# Design review of a minibinder against a Mycobacteroides abscessus TetR family protein

The target was the TetR family transcriptional regulator C-terminal domain-containing protein from Mycobacteroides abscessus.

Target sequence: MAAAFGQWQSLLADGLIRMQDRGHLDPHEDPQRLAAAVLATLQGGMLMGRATMDITVLRDSLEMALDSIRRALRD

Starting binder sequence: PSEAAIAALILLAAGGPLLSEEEQEKFEEAQEIFQEAQEESEELSEEEKRAKAEEVADIILEVNGDEFGISREELVEGVKELIEEA

All structures and outcomes were computed rather than measured, with each effect judged by comparing the predicted interfaces of a variant and its parent, the best design up to that point.

## A13S

Binder A13, in helix 1, rested against target L12 and was swapped for serine. Predicted binding stayed about the same, and the starting design remained the parent. S13 kept that contact and binder Q24 reached target W8, suggesting that a small hydroxyl could be accommodated here.

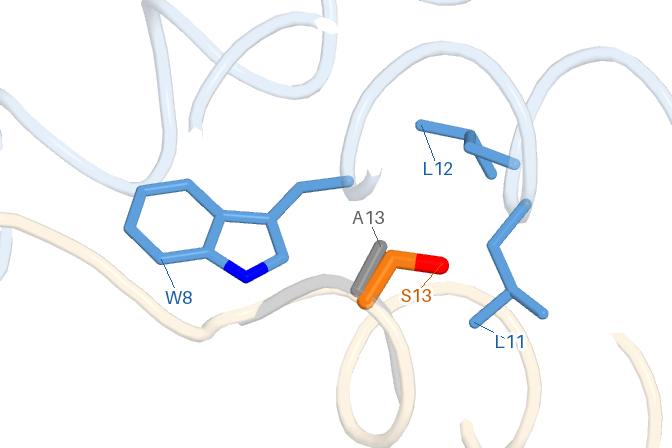
A13S beside target W8, L11 and L12, with the old side chain in gray, the new one in orange and target residues in blue. Only one of the repeated predictions is pictured each time, with dashes for its possible hydrogen bonds; only those that persist from model to model count as bonds in the text.

## L9K

Lysine replaced binder L9, a helix 1 residue lying against target L12 and G15. The swap was predicted to impair binding severely and was dropped. The variant could not be placed reliably on the target, plausibly because a charged amine is costly to bury against a nonpolar patch.

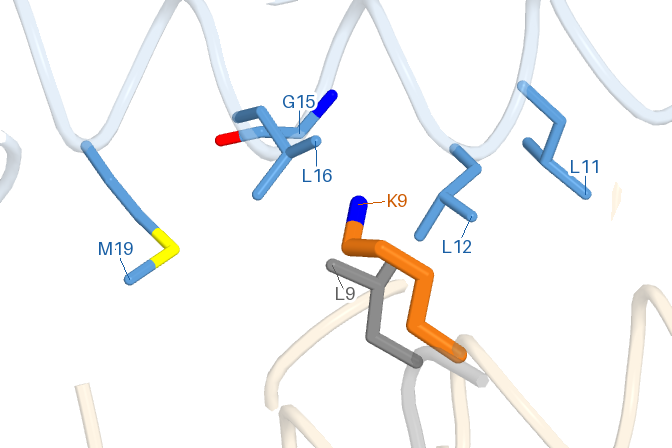
L9K with target L11, L12, G15, L16 and M19.

## E85D

In helix 4, binder E85 leaned on target R22 and shared a backbone hydrogen bond with it. Shortening it to aspartate left the modelled interface about as good as before, so the parent stood. D85 formed a salt bridge with target R22 while binder A86 lost its backbone hydrogen bond to that arginine, and these changes may have cancelled.

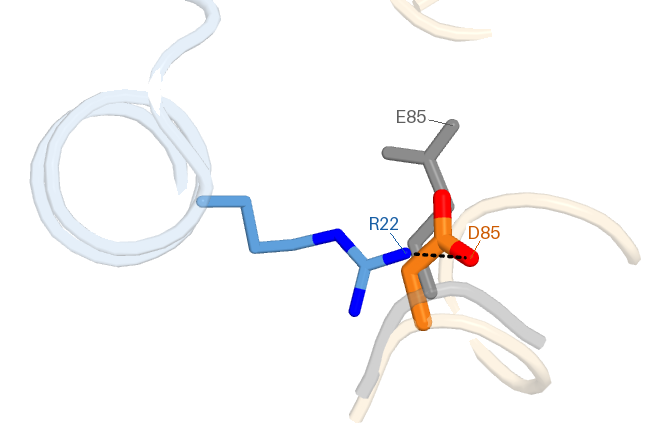
E85D next to target R22.

## G69H

Binder G69, a loop residue that only grazed target R59, became histidine. There was no appreciable change in predicted binding, and the swap was not kept. H69 lay against target R59 and hydrogen-bonded to it, but binder I10 left target V38 and binder A86 lost its backbone bond to target R22, perhaps offsetting the gain.

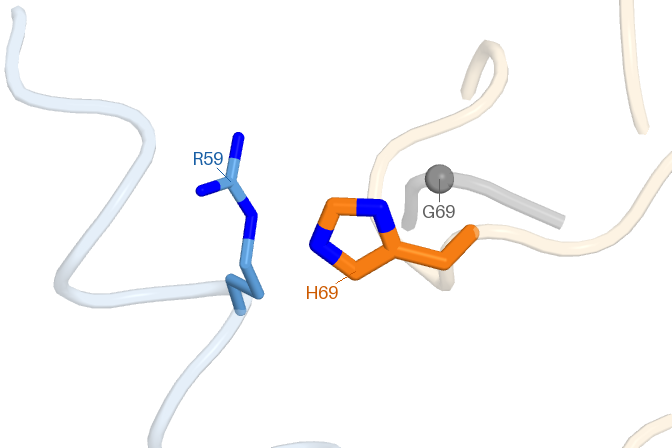
G69H near target R59, with the old binder superimposed on the new pose.

## L9I

This variant exchanged binder L9, which contacted target L12 and G15, for its isomer isoleucine. The modelled interface deteriorated, and leucine stayed. I9 reached the same residues, and binder Q24 and Q35 even picked up target W8 and L11, respectively. The contacts did not explain the decline, though a β-branched side chain may have suited this helical site less well.

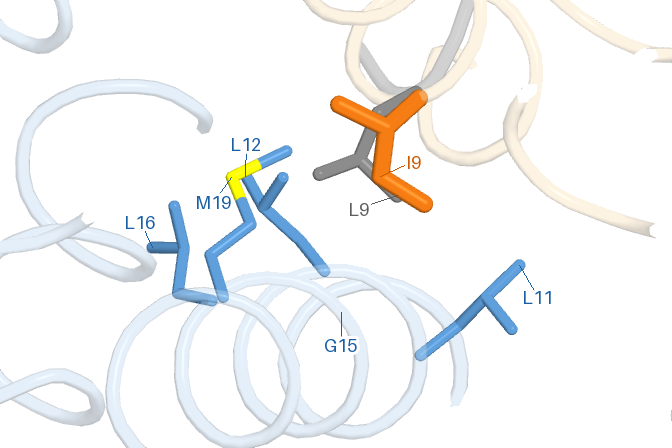
L9I among target L11, L12, G15, L16 and M19.

## P17Y and E67D

Two binder loop residues changed together: P17, which brushed target Q43, and E67, which formed a salt bridge with target R50 and touched target I55. The pair was predicted to leave the stability of the complex roughly unchanged and was not carried forward. Y17 met target M1. D67 gave up the salt bridge but kept target I55, adding target L58 and a backbone hydrogen bond to target R59, possibly an even trade.

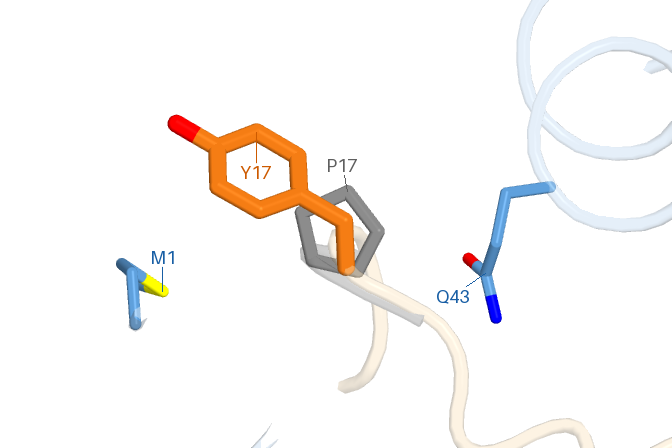
P17Y with target M1 and Q43.

## E28D and E85K

Binder E28 in helix 2, in marginal contact with target Q7, became aspartate, while binder E85, which sat against target R22, became lysine. Together the swaps were predicted to destabilize the complex, and both were discarded. D28 had no consistent partner, and K85 only skimmed target R18 and R22. Repulsion between lysine and these arginines was a likely cause, although neither swap was tested alone.

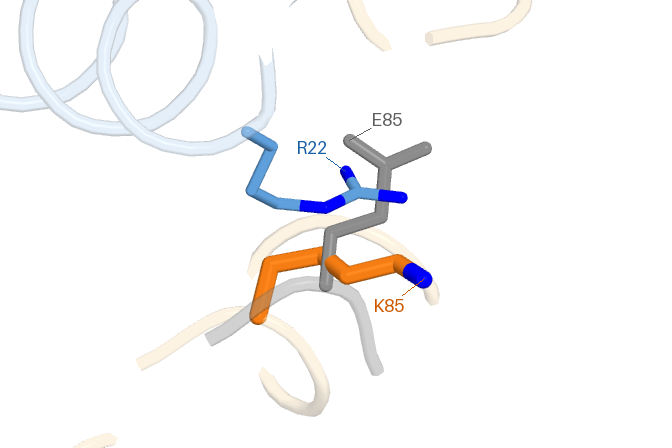
E85K beside target R22.

## A13L

Leucine took the place of binder A13, the small helix 1 residue facing target L12. Predicted binding was badly impaired, and the parent was retained. No dependable arrangement of the complex emerged. Since serine had been tolerated, the likeliest explanation was a lack of room for a larger side chain.

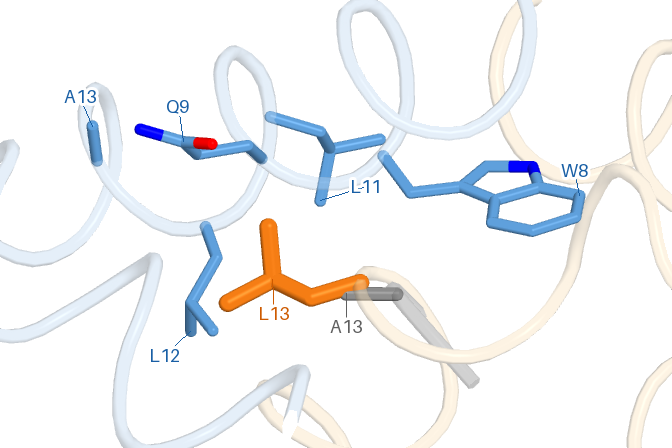
A13L superimposed on the earlier design's pose, with target W8, Q9, L11, L12 and A13.

## Q31E

Binder Q31, in helix 2, touched target L11 and was swapped for glutamate, which has a similar shape but a negative charge. This was predicted to improve binding, and the variant became the parent. E31 kept target L11, added target W8 and hydrogen-bonded to target Q7. Elsewhere, binder L11 reached target L62, binder L18 met target Q43, and binder E23 formed a salt bridge with target R50. A carboxylate is a good acceptor for a glutamine amide, and that bond may have helped seat the whole binder.

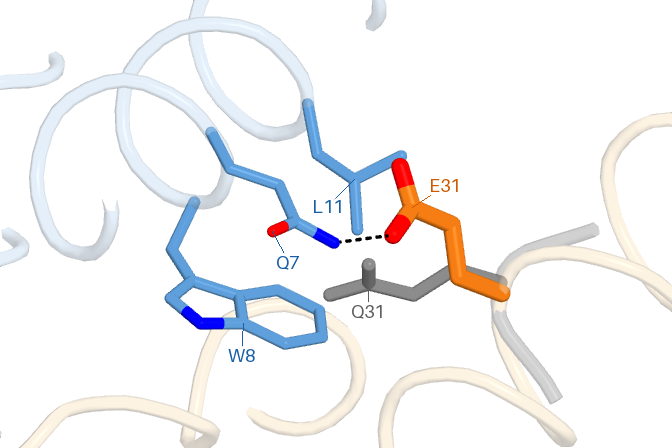
Q31E with target Q7, W8 and L11.

## E3K

Near the start of helix 1, binder E3 lay along target R70 in a salt bridge. Reversing its charge with lysine was predicted to destabilize the complex greatly, so glutamate was kept. The variant had no trustworthy bound pose, probably because an attraction to the arginine had become a repulsion.

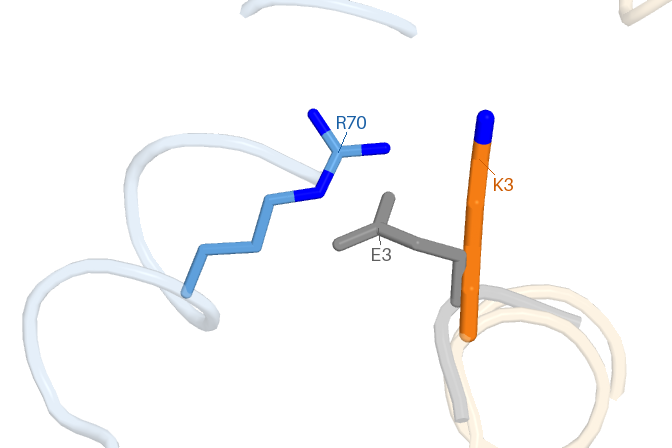
E3K next to target R70.

## A13S on the Q31E parent

Binder A13, still against target L12, was again swapped for serine, now with E31 present. The modelled interface improved, and S13 was carried forward. The serine made only glancing contact with target W8, L11, L12, L39 and Q43, which did not account for the gain. The same swap had been neutral in the starting design, so its value apparently depended on the setting created by Q31E.

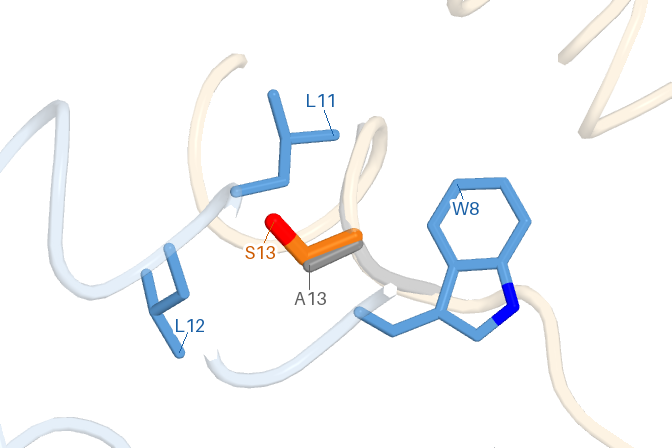
A13S with target W8, L11 and L12.

## P17L and E31R

Binder P17, by now resting on target M1, F5 and A4, became leucine, and binder E31, hydrogen-bonded to target Q7 and touching target W8 and L11, became arginine. The modelled interface deteriorated sharply, and neither swap survived. L17 lay against target F5, W8 and Q43, while R31 kept target W8 and L11 without the hydrogen bond. Among other shifts, binder G15 lost its backbone bond to target Q43. Losing these polar links may have outweighed the new packing, but the effects of the two swaps could not be separated.

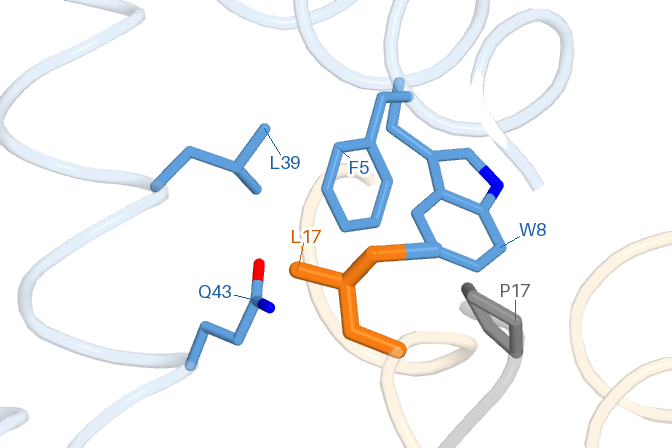
P17L with target F5, W8, L39 and Q43, the old binder overlaid on the new pose.

## L12I

Binder L12, in helix 1, contacted target L11. Swapping it for isoleucine made little difference to predicted binding, and the parent was unchanged. I12 held the same contact, binder S13 settled against target L12, and binder N64 hydrogen-bonded to target R50, while binder P17 left target A4. Either isomer seemed able to supply the nonpolar surface here.

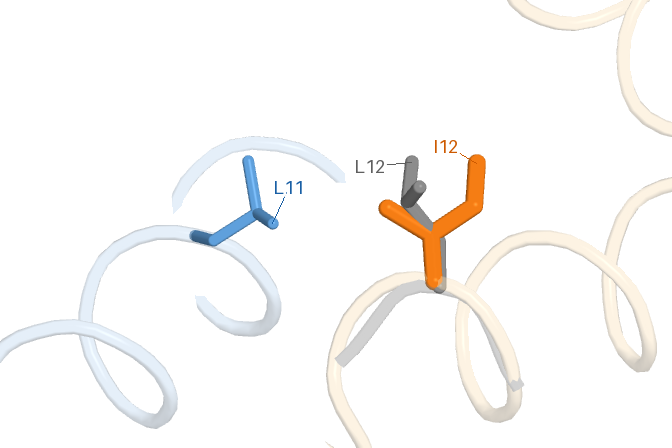
Binder L12I beside target L11.

## L9F and E28Y

Aromatic residues replaced binder L9, which lay against target L12, G15 and L16, and binder E28, which touched target W8. The combination was predicted to impair binding greatly and was set aside. F9 additionally reached target M19 and I69. Y28 stayed on target W8 and hydrogen-bonded to target Q7, but binder E31 lost those same interactions, and binder P1 lost target M19. The rings appeared to displace existing partners, and either could have been responsible.

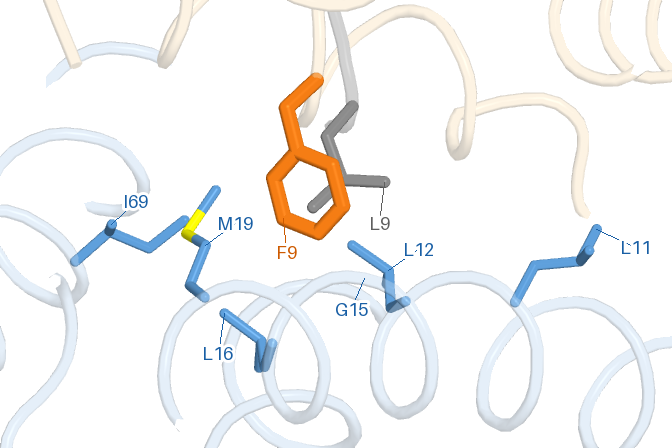
L9F among target L11, L12, G15, L16, M19 and I69.

## N64H

Histidine replaced binder N64, a helix 3 residue at the fringe of target R50. The swap was predicted to stabilize the complex and joined the parent. H64 rested on target M46, binder L18 gained target M46 and L47, and binder F68 reached target L42. Binder L11, P17 and L19 lost target L62, A4 and M46, respectively. The flat imidazole probably covered the methionine better than the small amide could.

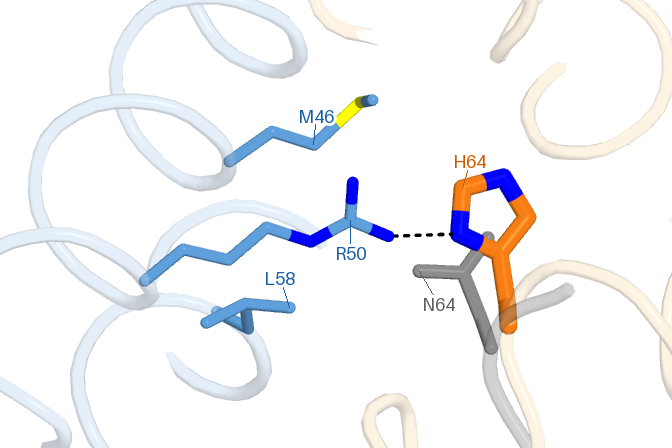
N64H with target M46, R50 and L58.

## L18A

Binder L18, a loop residue covering target M46 and L47, was trimmed to alanine. The modelled interface deteriorated steeply, so leucine remained. A18 still touched target M46 but no longer reached target L47. It gained a backbone hydrogen bond to target R50, which also formed a salt bridge with binder E23, yet these polar additions apparently could not replace the lost hydrophobic cover.

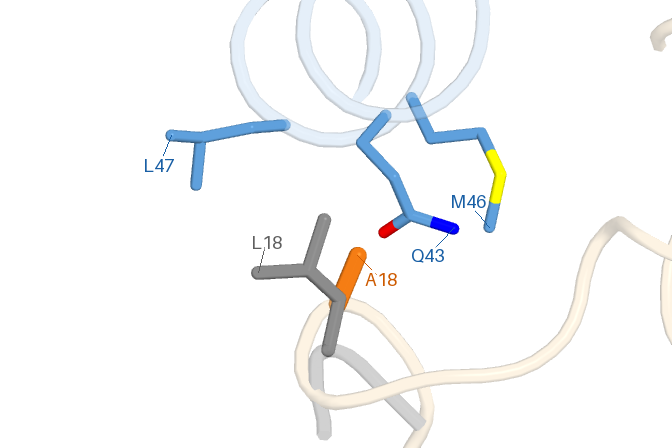
L18A with target Q43, M46 and L47.

## I6L and F68Y

Binder I6 in helix 1, against target L66 and I69, became leucine, and binder F68, in a loop against target L42, L58 and L62, became tyrosine. The pair was predicted to improve binding, and both were carried forward. L6 traded target L66 for target M19, while Y68 kept the ring's partners. Target R50 gained a salt bridge with binder E23 and a backbone hydrogen bond with binder V63, and binder Q35 met target L11. A subtle reseating may have produced the benefit, which could not be assigned to either swap.

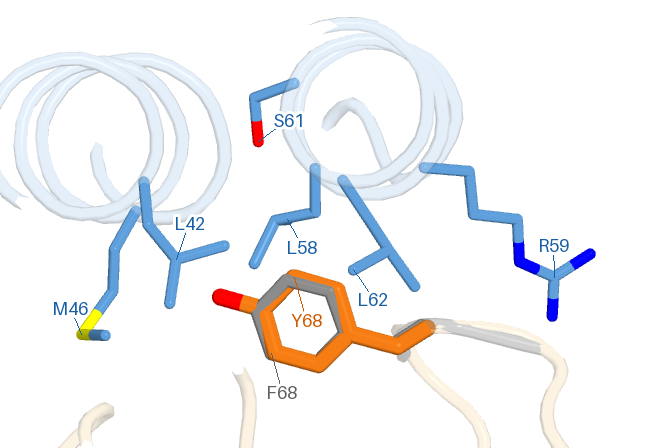
F68Y among target L42, M46, L58, R59, S61 and L62.

## H64F and Y68W

Binder H64, which touched target M46 and now hydrogen-bonded to target R50, became phenylalanine, and binder Y68, on target L42, L58 and L62, became tryptophan. These swaps were predicted to destabilize the complex and were not adopted. F64 lay against target M46 and R50 without the hydrogen bond, and W68 added target M46. Binder E23 and V63 lost their links to target R50, and binder E67 left target I55. One or both larger rings may have disrupted the polar network around that arginine.

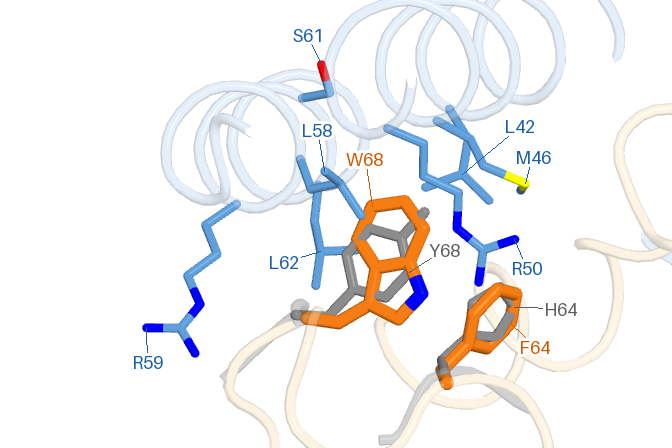
Y68W and H64F with target L42, M46, R50, L58, R59, S61 and L62.

## P1R and E3S

The binder's N-terminal P1, nestled against target M19, H24 and L73, became arginine, while binder E3, the salt-bridge partner of target R70, became serine. A large impairment of binding was predicted, and the parent was kept. R1 found no lasting contact, and S3 scarcely reached target R70. Farther away, binder E28, Q35 and V63 lost interactions with target Q7, L11 and R50, respectively. The start of helix 1 had probably lost its anchorage, though each swap's share was unresolved.

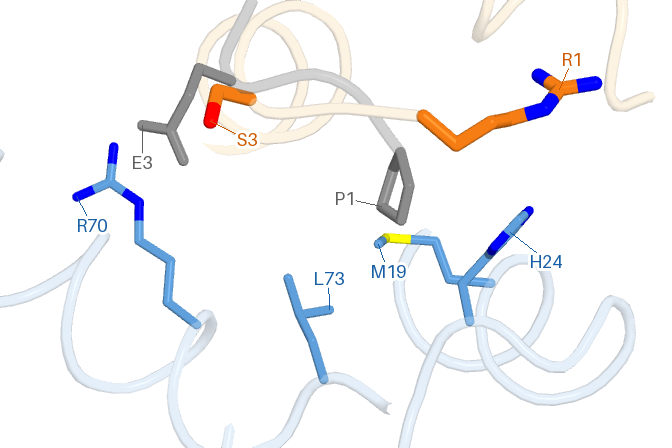
P1R and E3S with target M19, H24, R70 and L73.

## The final design: I6L, A13S, Q31E, N64H and F68Y

The best design carried these five swaps. It was predicted to bind far better than the starting design, and its interface was modelled with confidence.

Final binder sequence: PSEAALAALILLSAGGPLLSEEEQEKFEEAEEIFQEAQEESEELSEEEKRAKAEEVADIILEVHGDEYGISREELVEGVKELIEEA

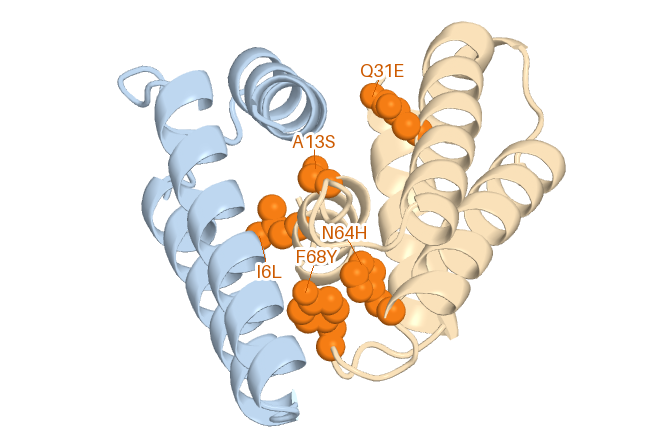
The whole final complex, with the target in pale blue, the binder in pale orange and side chains that differ from the start as orange spheres.

## What the predictions favored against this target

The predictions favored an aliphatic face on binder helix 1, with L6 against target M19 and I69, L9 against target L12, G15 and L16, and the unvaried I10 spanning target V38, L42, L62, A65, L66 and I69. Binder position 9 preferred leucine even to isoleucine, whereas position 12 accepted either. Position 13 needed to stay small, with serine preferred once E31 was present. In the binder's loops, position 18 needed hydrophobic bulk over target M46 and L47, and phenylalanine or tyrosine at 68 covered target L42, L58 and L62.

Around this core, the favored designs matched the target's polar groups. Binder E3 paired with target R70, an acid at binder position 85 faced target R22, and binder E31 bonded to target Q7. Binder H64 covered target M46 while joining binder E23, V63 and E67 around target R50.

The predictions argued against lysine at binder position 3 or 9, bulk at 13 and truncation at 18. Positive charges at 1, 31 and 85, and the larger rings F9, Y28, F64 and W68, were also disfavored, though only in paired swaps. Extra contacts were no guarantee of better predicted binding, particularly when they displaced existing hydrogen bonds or came at the cost of hydrophobic cover.